A phenylalanine, the only aromatic residue on the strands of this site, sits near a helix lined with leucines and basic side chains. The target is a MADS-box domain-containing protein from Magnoliopsida, and the binder is a 76-residue minibinder.

Target sequence: MGRGRIEIKRIENTTSRQVTFCKRRNGLLKKAYELSVLCDAEVALIVFSSRGRLYEYSNNSSTRLRSCR

Starting binder: GPSIVFELDSDGRLNAILRDRNRDVLILVVRKDGIYHIEILAGDRPAVRFTIDANKPDGPRRAVYDVDRNRLRLFQ

Modelled complex:
Amino acid sequence: MGRGRIEIKRIENTTSRQVTFCKRRNGLLKKAYELSVLCDAEVALIVFSSRGRLYEYSNNSSTRLRSCR
Amino acid sequence: GPSIVFELDSDGRLNAILRDRNRDVLILVVRKDGIYHIEILAGDRPAVRFTIDANKPDGPRRAVYDVDRNRLRLFQ
Repeated sequence: MGRGRIEIKRIENTTSRQVTFCKRRNGLLKKAYELSVLCDAEVALIVFSSRGRLYEYSNNSSTRLRSCR
Repeated sequence: GPSIVFELDSDGRLNAILRDRNRDVLILVVRKDGIYHIEILAGDRPAVRFTIDANKPDGPRRAVYDVDRNRLRLFQ
């Protein structure tokens, strides 16, 4: 089925995948920040990267998510 | 494969345990009135959203998210 071949990829293009992840990360950061500003919710955001980066945000020290193992 | 385990402790606090950290994952946790609202984004997949209510002893108290399969399992 040569003519019917569809170039459907799970997003394998590294640049496209990286842009999508960054956009989603920034959207979640905005959401976390807006909820924090509204001041009636405790918020924690955790970012894990396959490159070994861990990034955490919390607007309340009494509420924490912890990475174990 | 990579997974995330969410678990309420005896004090009603939510712990997240990441196993096999080989994927890009974003986790937003919002706590209000003892209810945890969790949103997970892994790669370009649709968001996974669920809640764990520390005020409901009969509700889910533990969740396991399988990152590669994008599957959530809830446990009492």

All structures and binding outcomes here come from prediction, and none is measured. Each variant is compared with the parent sequence, the best design up to that point.

## Asp24Leu and Gly43Trp

Both replacements put hydrophobic side chains in binder loops. The starting design has no reliable pose, so the old residues have no assignable contacts. The predicted result is a neutral change. The variant also lacks a pose, and the parent sequence stays.

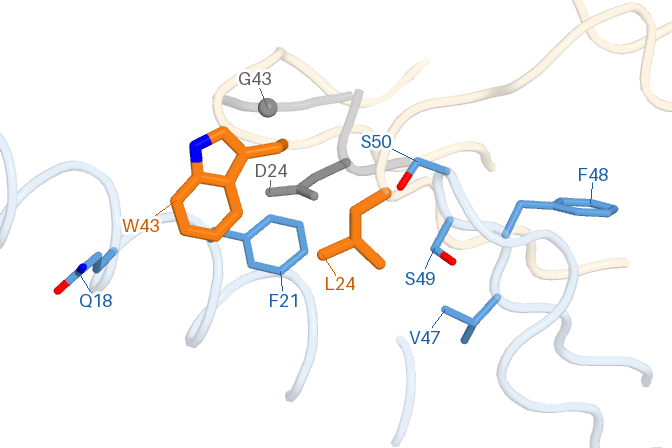
Asp24Leu and Gly43Trp near target Phe21, Phe48 and Ser50, with old side chains gray, new ones orange and target residues blue. These views use one predicted model apiece and draw its polar contacts as dashes; the text goes by what most predictions agree on, which may be fewer bonds.

## Val25Phe

Binder Val25, on strand 3 and without known contacts, becomes aromatic. Under this variant, interaction with the target is predicted to be essentially unaffected. Placement remains uncertain, and the replacement is dropped.

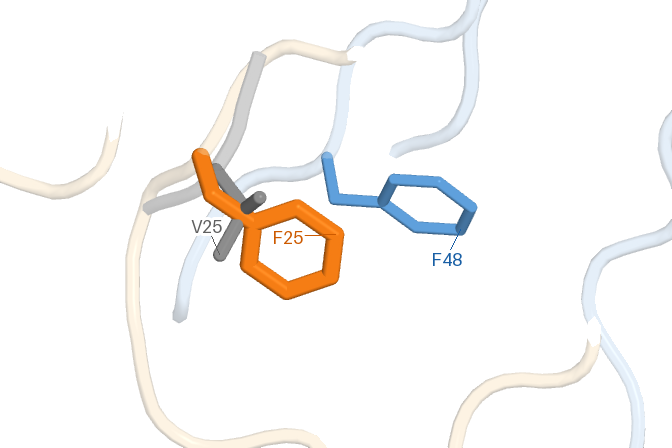
Val25Phe beside target Phe48, with the old binder laid onto the new pose.

## Lys32His

Binder Lys32, also on strand 3, has no defined partner. Should the binder carry histidine here, its predicted affinity holds steady. No dependable pose emerges, and lysine stays.

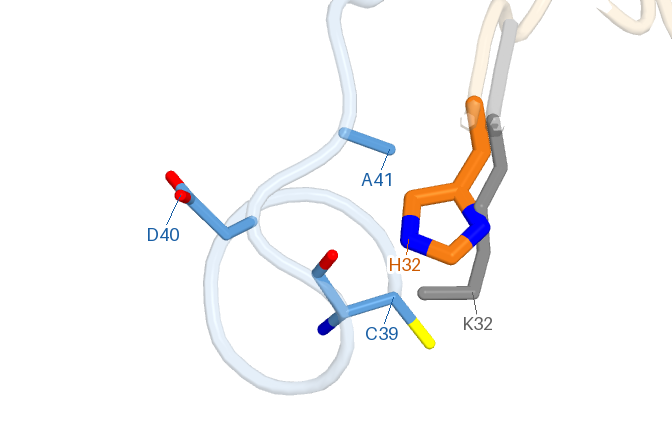
Lys32His near target Cys39, Asp40 and Ala41.

## Ala47Gly

This replacement removes a methyl group from a binder loop with no established contacts. The variant behaves in the model much like the parent sequence, still without a settled pose, and is not kept.

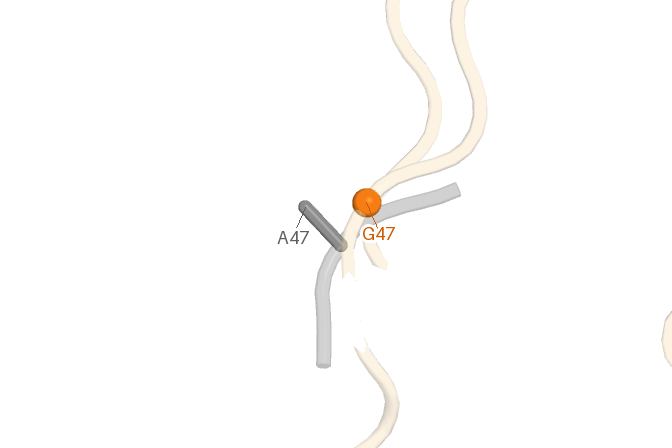
Ala47Gly, with no target residue close enough to draw.

## Glu39Trp

Binder Glu39, on strand 4, has no partner assigned yet. If it becomes tryptophan, the complex is expected to form about as readily. The large ring does not settle the pose, and glutamate stays.

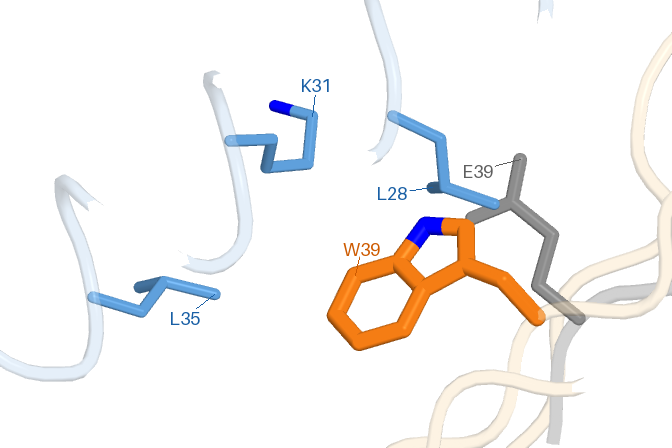
Glu39Trp near target Leu28, Lys31 and Leu35.

## Arg23Glu and Asp44Glu

One replacement reverses a charge and the other lengthens an acid, both in binder loops without defined contacts. If they are introduced, predicted binding stays about the same. The pose is still unresolved, and neither is kept.

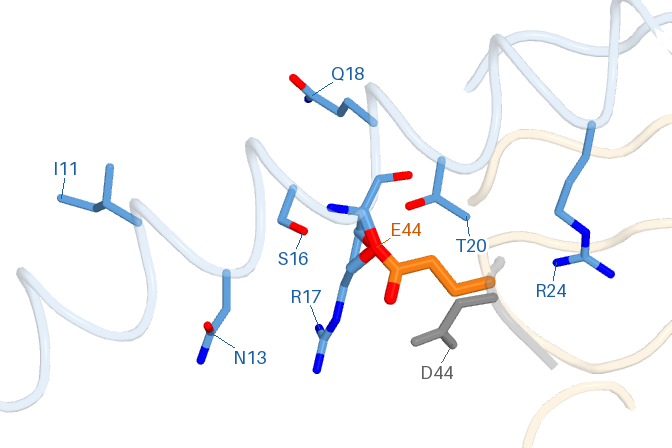
Asp44Glu near target Arg17, Thr20 and Arg24.

## Ala16Ile

Binder Ala16, on strand 2 and without assignable contacts, gives way to a larger, branched residue. The computed verdict is an improvement.

The binder now has a credible pose. Its Ile16 nestles against target Ile46, Thr63 and Leu65, while its backbone hydrogen-bonds to those of target Arg64 and Arg66. Filling this largely hydrophobic patch probably holds the paired strands in register. The variant becomes the parent sequence.

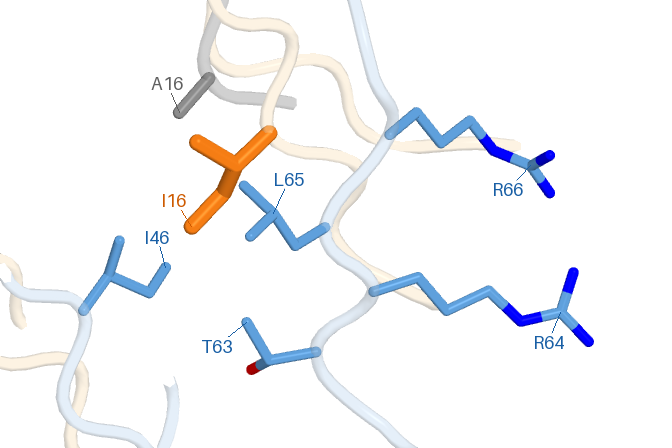
Ala16Ile among target Ile46, Thr63 and Leu65.

## Asp24Met

Binder loop residue Asp24 makes backbone hydrogen bonds with target Phe48 and Ser49 and rests against Ser50. With methionine here, the modelled interaction is disfavoured. The pose becomes uncertain, perhaps because the short, polar aspartate supports the loop shape those bonds need. Aspartate stays.

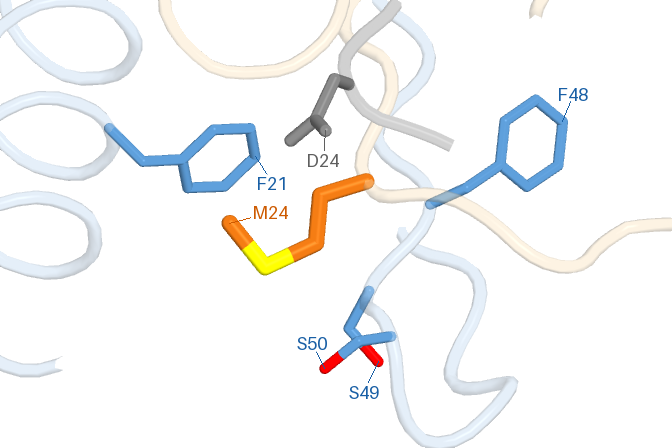
Asp24Met near target Phe48, Ser49 and Ser50.

## Asn15Arg and Ile16Val

On binder strand 2, Asn15 hydrogen-bonds to target Arg66, and Ile16 contacts target Ile46, Thr63 and Leu65. Should the binder carry both replacements, its predicted affinity falls.

Binder Arg15 brings positive charge close to target Arg66, and the shorter Val16 keeps its backbone bonds but no longer reaches target Thr63. Repulsion, looser packing or both could be responsible. Neither is kept.

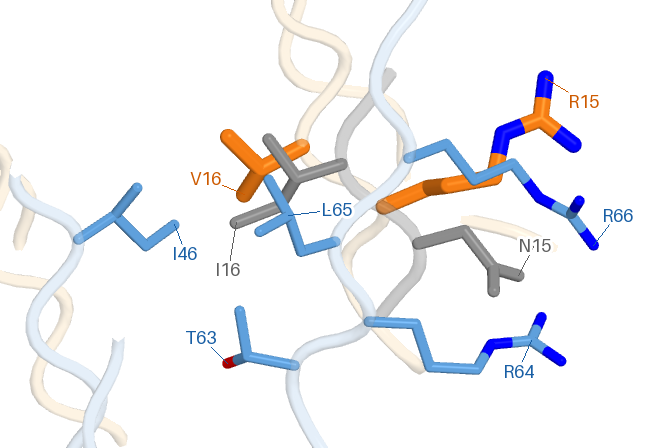
Asn15Arg and Ile16Val beside target Ile46, Thr63, Leu65 and Arg66.

## Leu28Glu and Tyr36Phe

Binder Leu28, on strand 3, lies against the target helix at Leu28, Lys31 and Ala32. Binder Tyr36, on strand 4, hydrogen-bonds to the backbone of target Ser62. The variant is modelled as a compromised binder.

The glutamate contacts target Leu45 instead of the helix, and the phenylalanine, lacking a hydroxyl, loses the hydrogen bond. The salt bridge from binder Glu39 to target Lys31 also disappears. Charge in a hydrophobic seam is probably costly, though the replacements are not tested apart. Both are dropped.

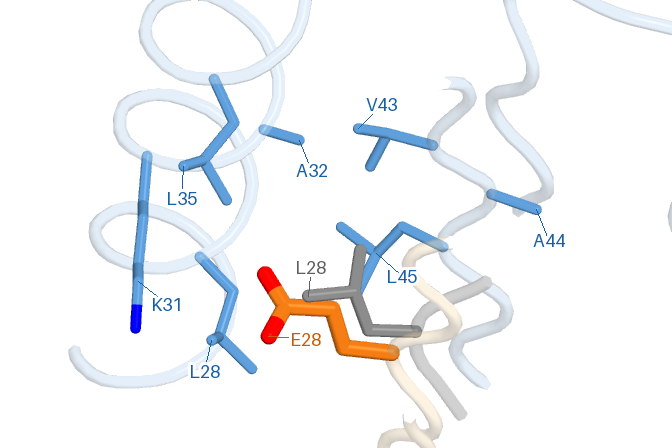
Leu28Glu among target Leu28, Lys31, Ala32 and Leu45.

## Asn22Trp

Binder loop residue Asn22 leans on target Phe48. If it becomes tryptophan, the complex is predicted to form as readily as before. The new ring only grazes that phenylalanine, so its bulk apparently adds little. Asparagine stays.

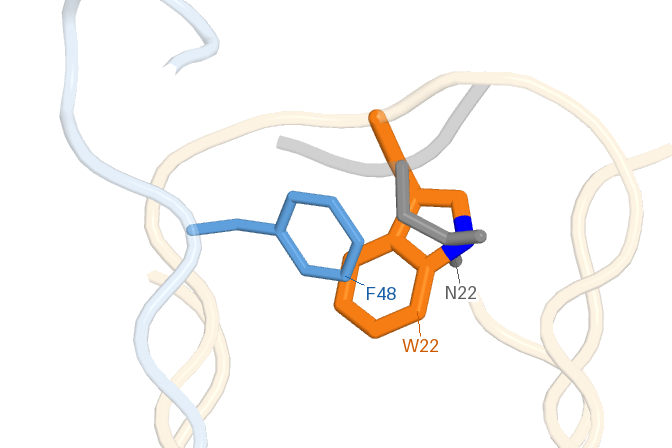
Asn22Trp beside target Phe48, with the old binder laid onto the new pose.

## Ile16Ala and Val30Ile

Binder Ile16 covers target Ile46, Thr63 and Leu65, while Val30 on binder strand 3 only brushes target Leu35 and Ala41 through Val43. If both replacements are introduced, predicted binding weakens sharply.

No reliable pose remains. Restoring alanine is the likely cause, since it undoes the replacement that established the pose, although Val30Ile may contribute. The parent sequence stays.

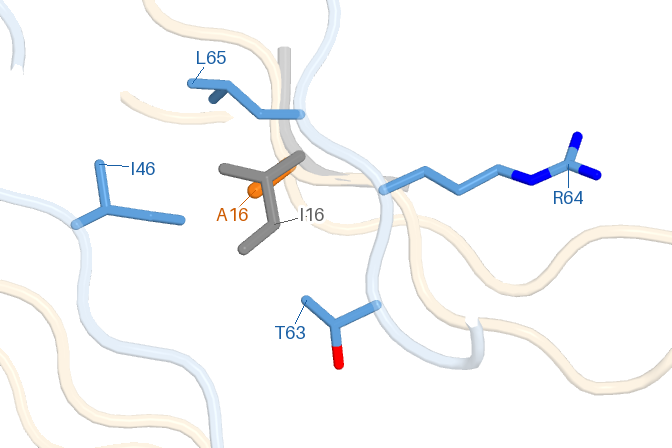
Ile16Ala near target Ile46, Thr63 and Leu65, with the variant laid onto the earlier pose.

## Ile16Trp and Val30Phe

The same binder positions, one seated on target Ile46, Thr63 and Leu65 and the other skimming target Leu35 and Val43, both become aromatic. In sum, the prediction is a setback.

Binder Trp16 also reaches target Ala44, and binder Phe30 presses on target Leu35 and Val43. However, the pose shifts. Despite new contacts elsewhere, binder Leu14 loses its backbone bonds to target Ser62 and Arg64, and position 16 loses its own to Arg64. The combined bulk seems to pry the strands apart, and neither replacement is kept.

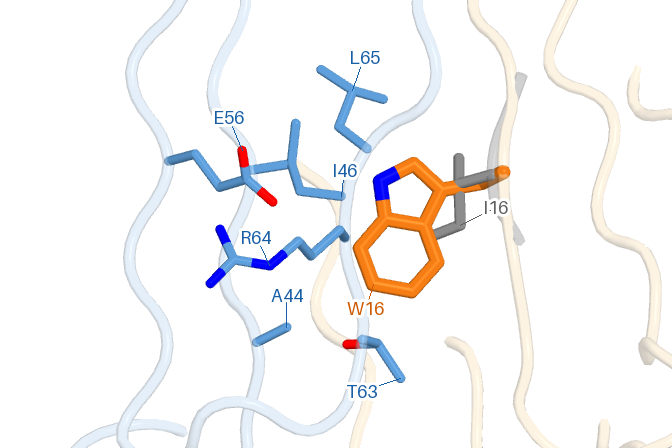
Ile16Trp among target Ala44, Ile46, Thr63 and Leu65, with the old binder laid onto the new pose.

## Arg31Lys

Binder Arg31, on strand 3, forms a backbone hydrogen bond and a salt bridge with target Glu42. With lysine, the computed interaction is largely unaffected. The backbone bond persists, and a hydrogen bond to target Ser62 may offset the lost salt bridge. Arginine stays.

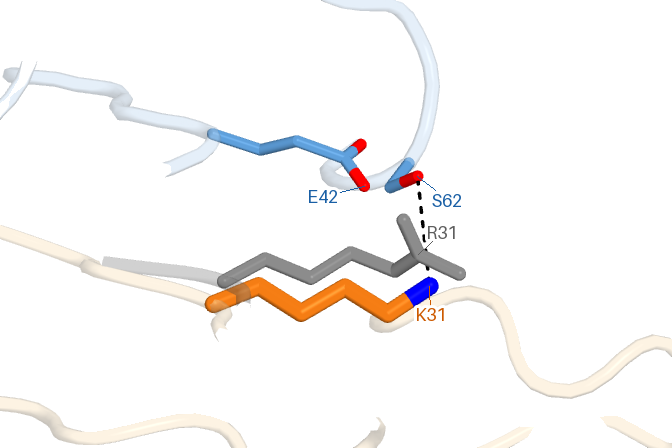
Arg31Lys near target Glu42 and Ser62.

## Ile27Thr and Arg31Lys

On binder strand 3, Ile27 meets target Ile46 through both packing and backbone pairing, and Arg31 bridges to target Glu42. Should the binder carry both replacements, its expected affinity falls steeply.

The binder can no longer be placed with confidence. Because Arg31Lys alone is neutral, Ile27Thr is the probable cause, putting a smaller, polar side chain against a hydrophobic one. Both are dropped.

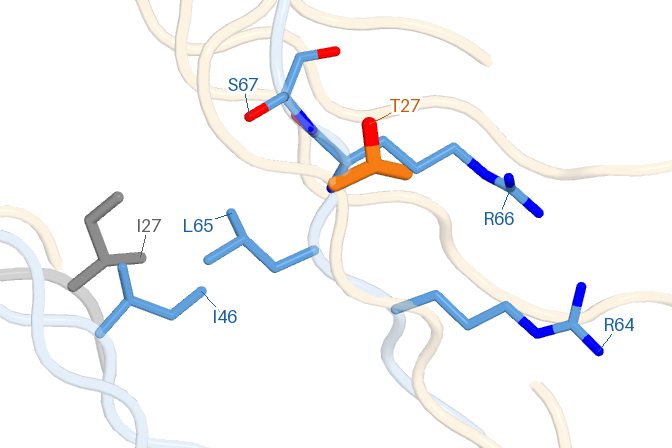
Ile27Thr near target Ile46 and Leu65, with the variant laid onto the earlier pose.

## Asn15Tyr and Asp24Thr

Binder Asn15 hydrogen-bonds to target Arg66, and binder Asp24 pairs with the backbone of target Phe48 and Ser49. The variant behaves as a weaker binder in the prediction.

With no trustworthy pose, contacts cannot explain the result. Methionine at position 24 also loses the pose, which hints that aspartate matters, but the tyrosine may share the blame. Neither is kept.

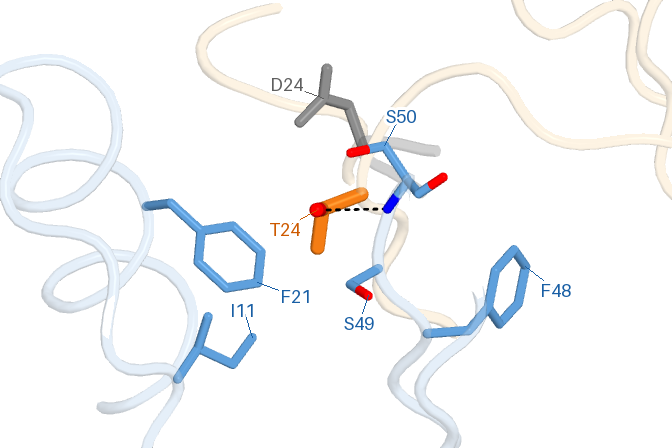
Asp24Thr near target Phe21, Phe48, Ser49 and Ser50.

## Arg13Gln and Glu39Lys

Binder Arg13, on strand 2, touches target Ser62 and the like-charged Arg64. Binder Glu39 forms a salt bridge with target Lys31. If the binder undergoes both replacements, the complex is expected to form less readily.

Binder Gln13 gains a hydrogen bond to target Arg64, but Lys39 finds no lasting partner, and binder Val29 leaves target Thr63. The lost salt bridge plausibly outweighs any relief of repulsion. The parent sequence stays.

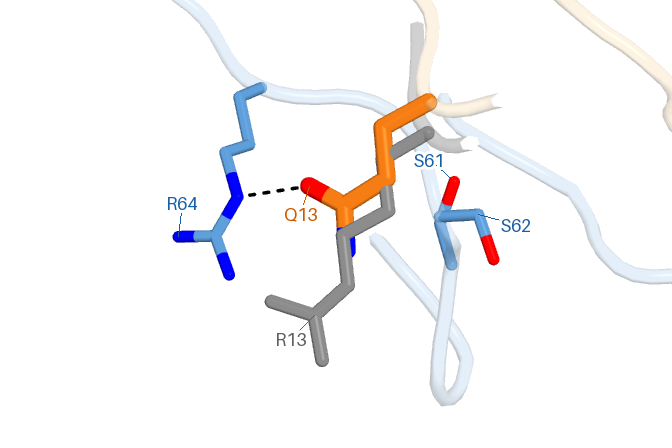
Arg13Gln near target Ser61, Ser62 and Arg64.

## Asp20Leu and Leu41Val

Binder Asp20, on strand 2, has no consistent target contact, and binder Leu41, on strand 4, touches target Leu28. If both replacements are introduced, predicted binding improves.

Binder Leu20 takes over from Leu18 against target Phe48, and binder Val41 meets target Arg24. The backbones of binder Arg23 and Asp44 gain hydrogen bonds to target Ser50 and Arg24, respectively. Leucine should suit an aromatic neighbour better than aspartate does, but neither replacement can be credited alone. Both enter the parent sequence.

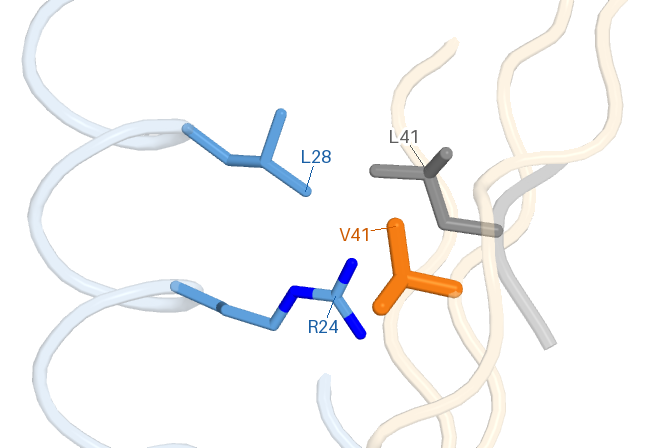
Leu41Val beside target Arg24 and Leu28.

## Leu26Ala

Binder Leu26, on strand 3, contacts target Phe21, Arg24, Arg25 and Leu28 on the helix, as well as Val47. The computed result for alanine is an improvement.

Binder Ala26 touches only target Phe21 and Arg25, but binder Val41 now reaches target Phe21 and Leu28, and binder Glu39 also meets that leucine. A smaller side chain may let the sheet settle against the helix, outweighing the contacts lost between binder Leu18 and target Leu54 and between binder Gly43 and target Arg24. The replacement is kept.

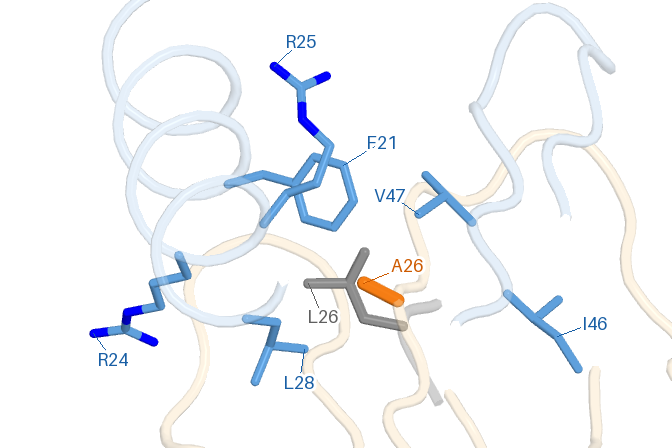
Leu26Ala among target Phe21, Arg24, Arg25 and Leu28.

## What the predictions favour

The best design carries Ala16Ile, Asp20Leu, Leu26Ala and Leu41Val. It has a confidently modelled interface and is predicted to bind far better than the start.

Final binder: GPSIVFELDSDGRLNIILRLRNRDVAILVVRKDGIYHIEIVAGDRPAVRFTIDANKPDGPRRAVYDVDRNRLRLFQ

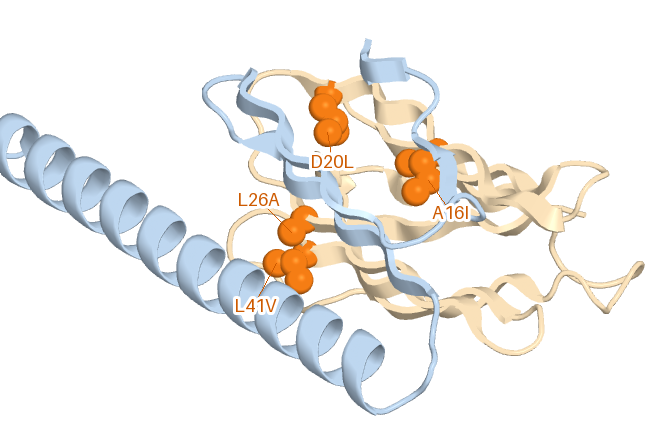
The final complex, with the target pale blue, the binder pale orange and side chains that differ from the start as orange spheres.

The predictions favour a binder that pairs backbones with two target strands: binder strand 2 along target Ser62 to Arg69, and strand 3 along target Glu42 to Phe48. Isoleucines at binder positions 16 and 27 appear to secure this arrangement around target Ile46. Against the target helix, the preferred binder has a small residue at 26 and leucine at 28. Leucine at 20, covering target Phe48, and valine at 41 are supported as a pair.

Among polar binder residues, the models favour keeping Asp24 in the loop beside target Ser50. On evidence from paired replacements only, they also favour Glu39 opposite target Lys31, the Tyr36 hydroxyl by target Ser62 and a neutral Asn15 near the target's arginines.

They argue against shrinking binder position 16, placing polar groups at 27 or 28, adding positive charge at 15 or 39, and crowding 16 and 30 with aromatic rings. Extra packing appears worthwhile only where the backbone pairing survives it.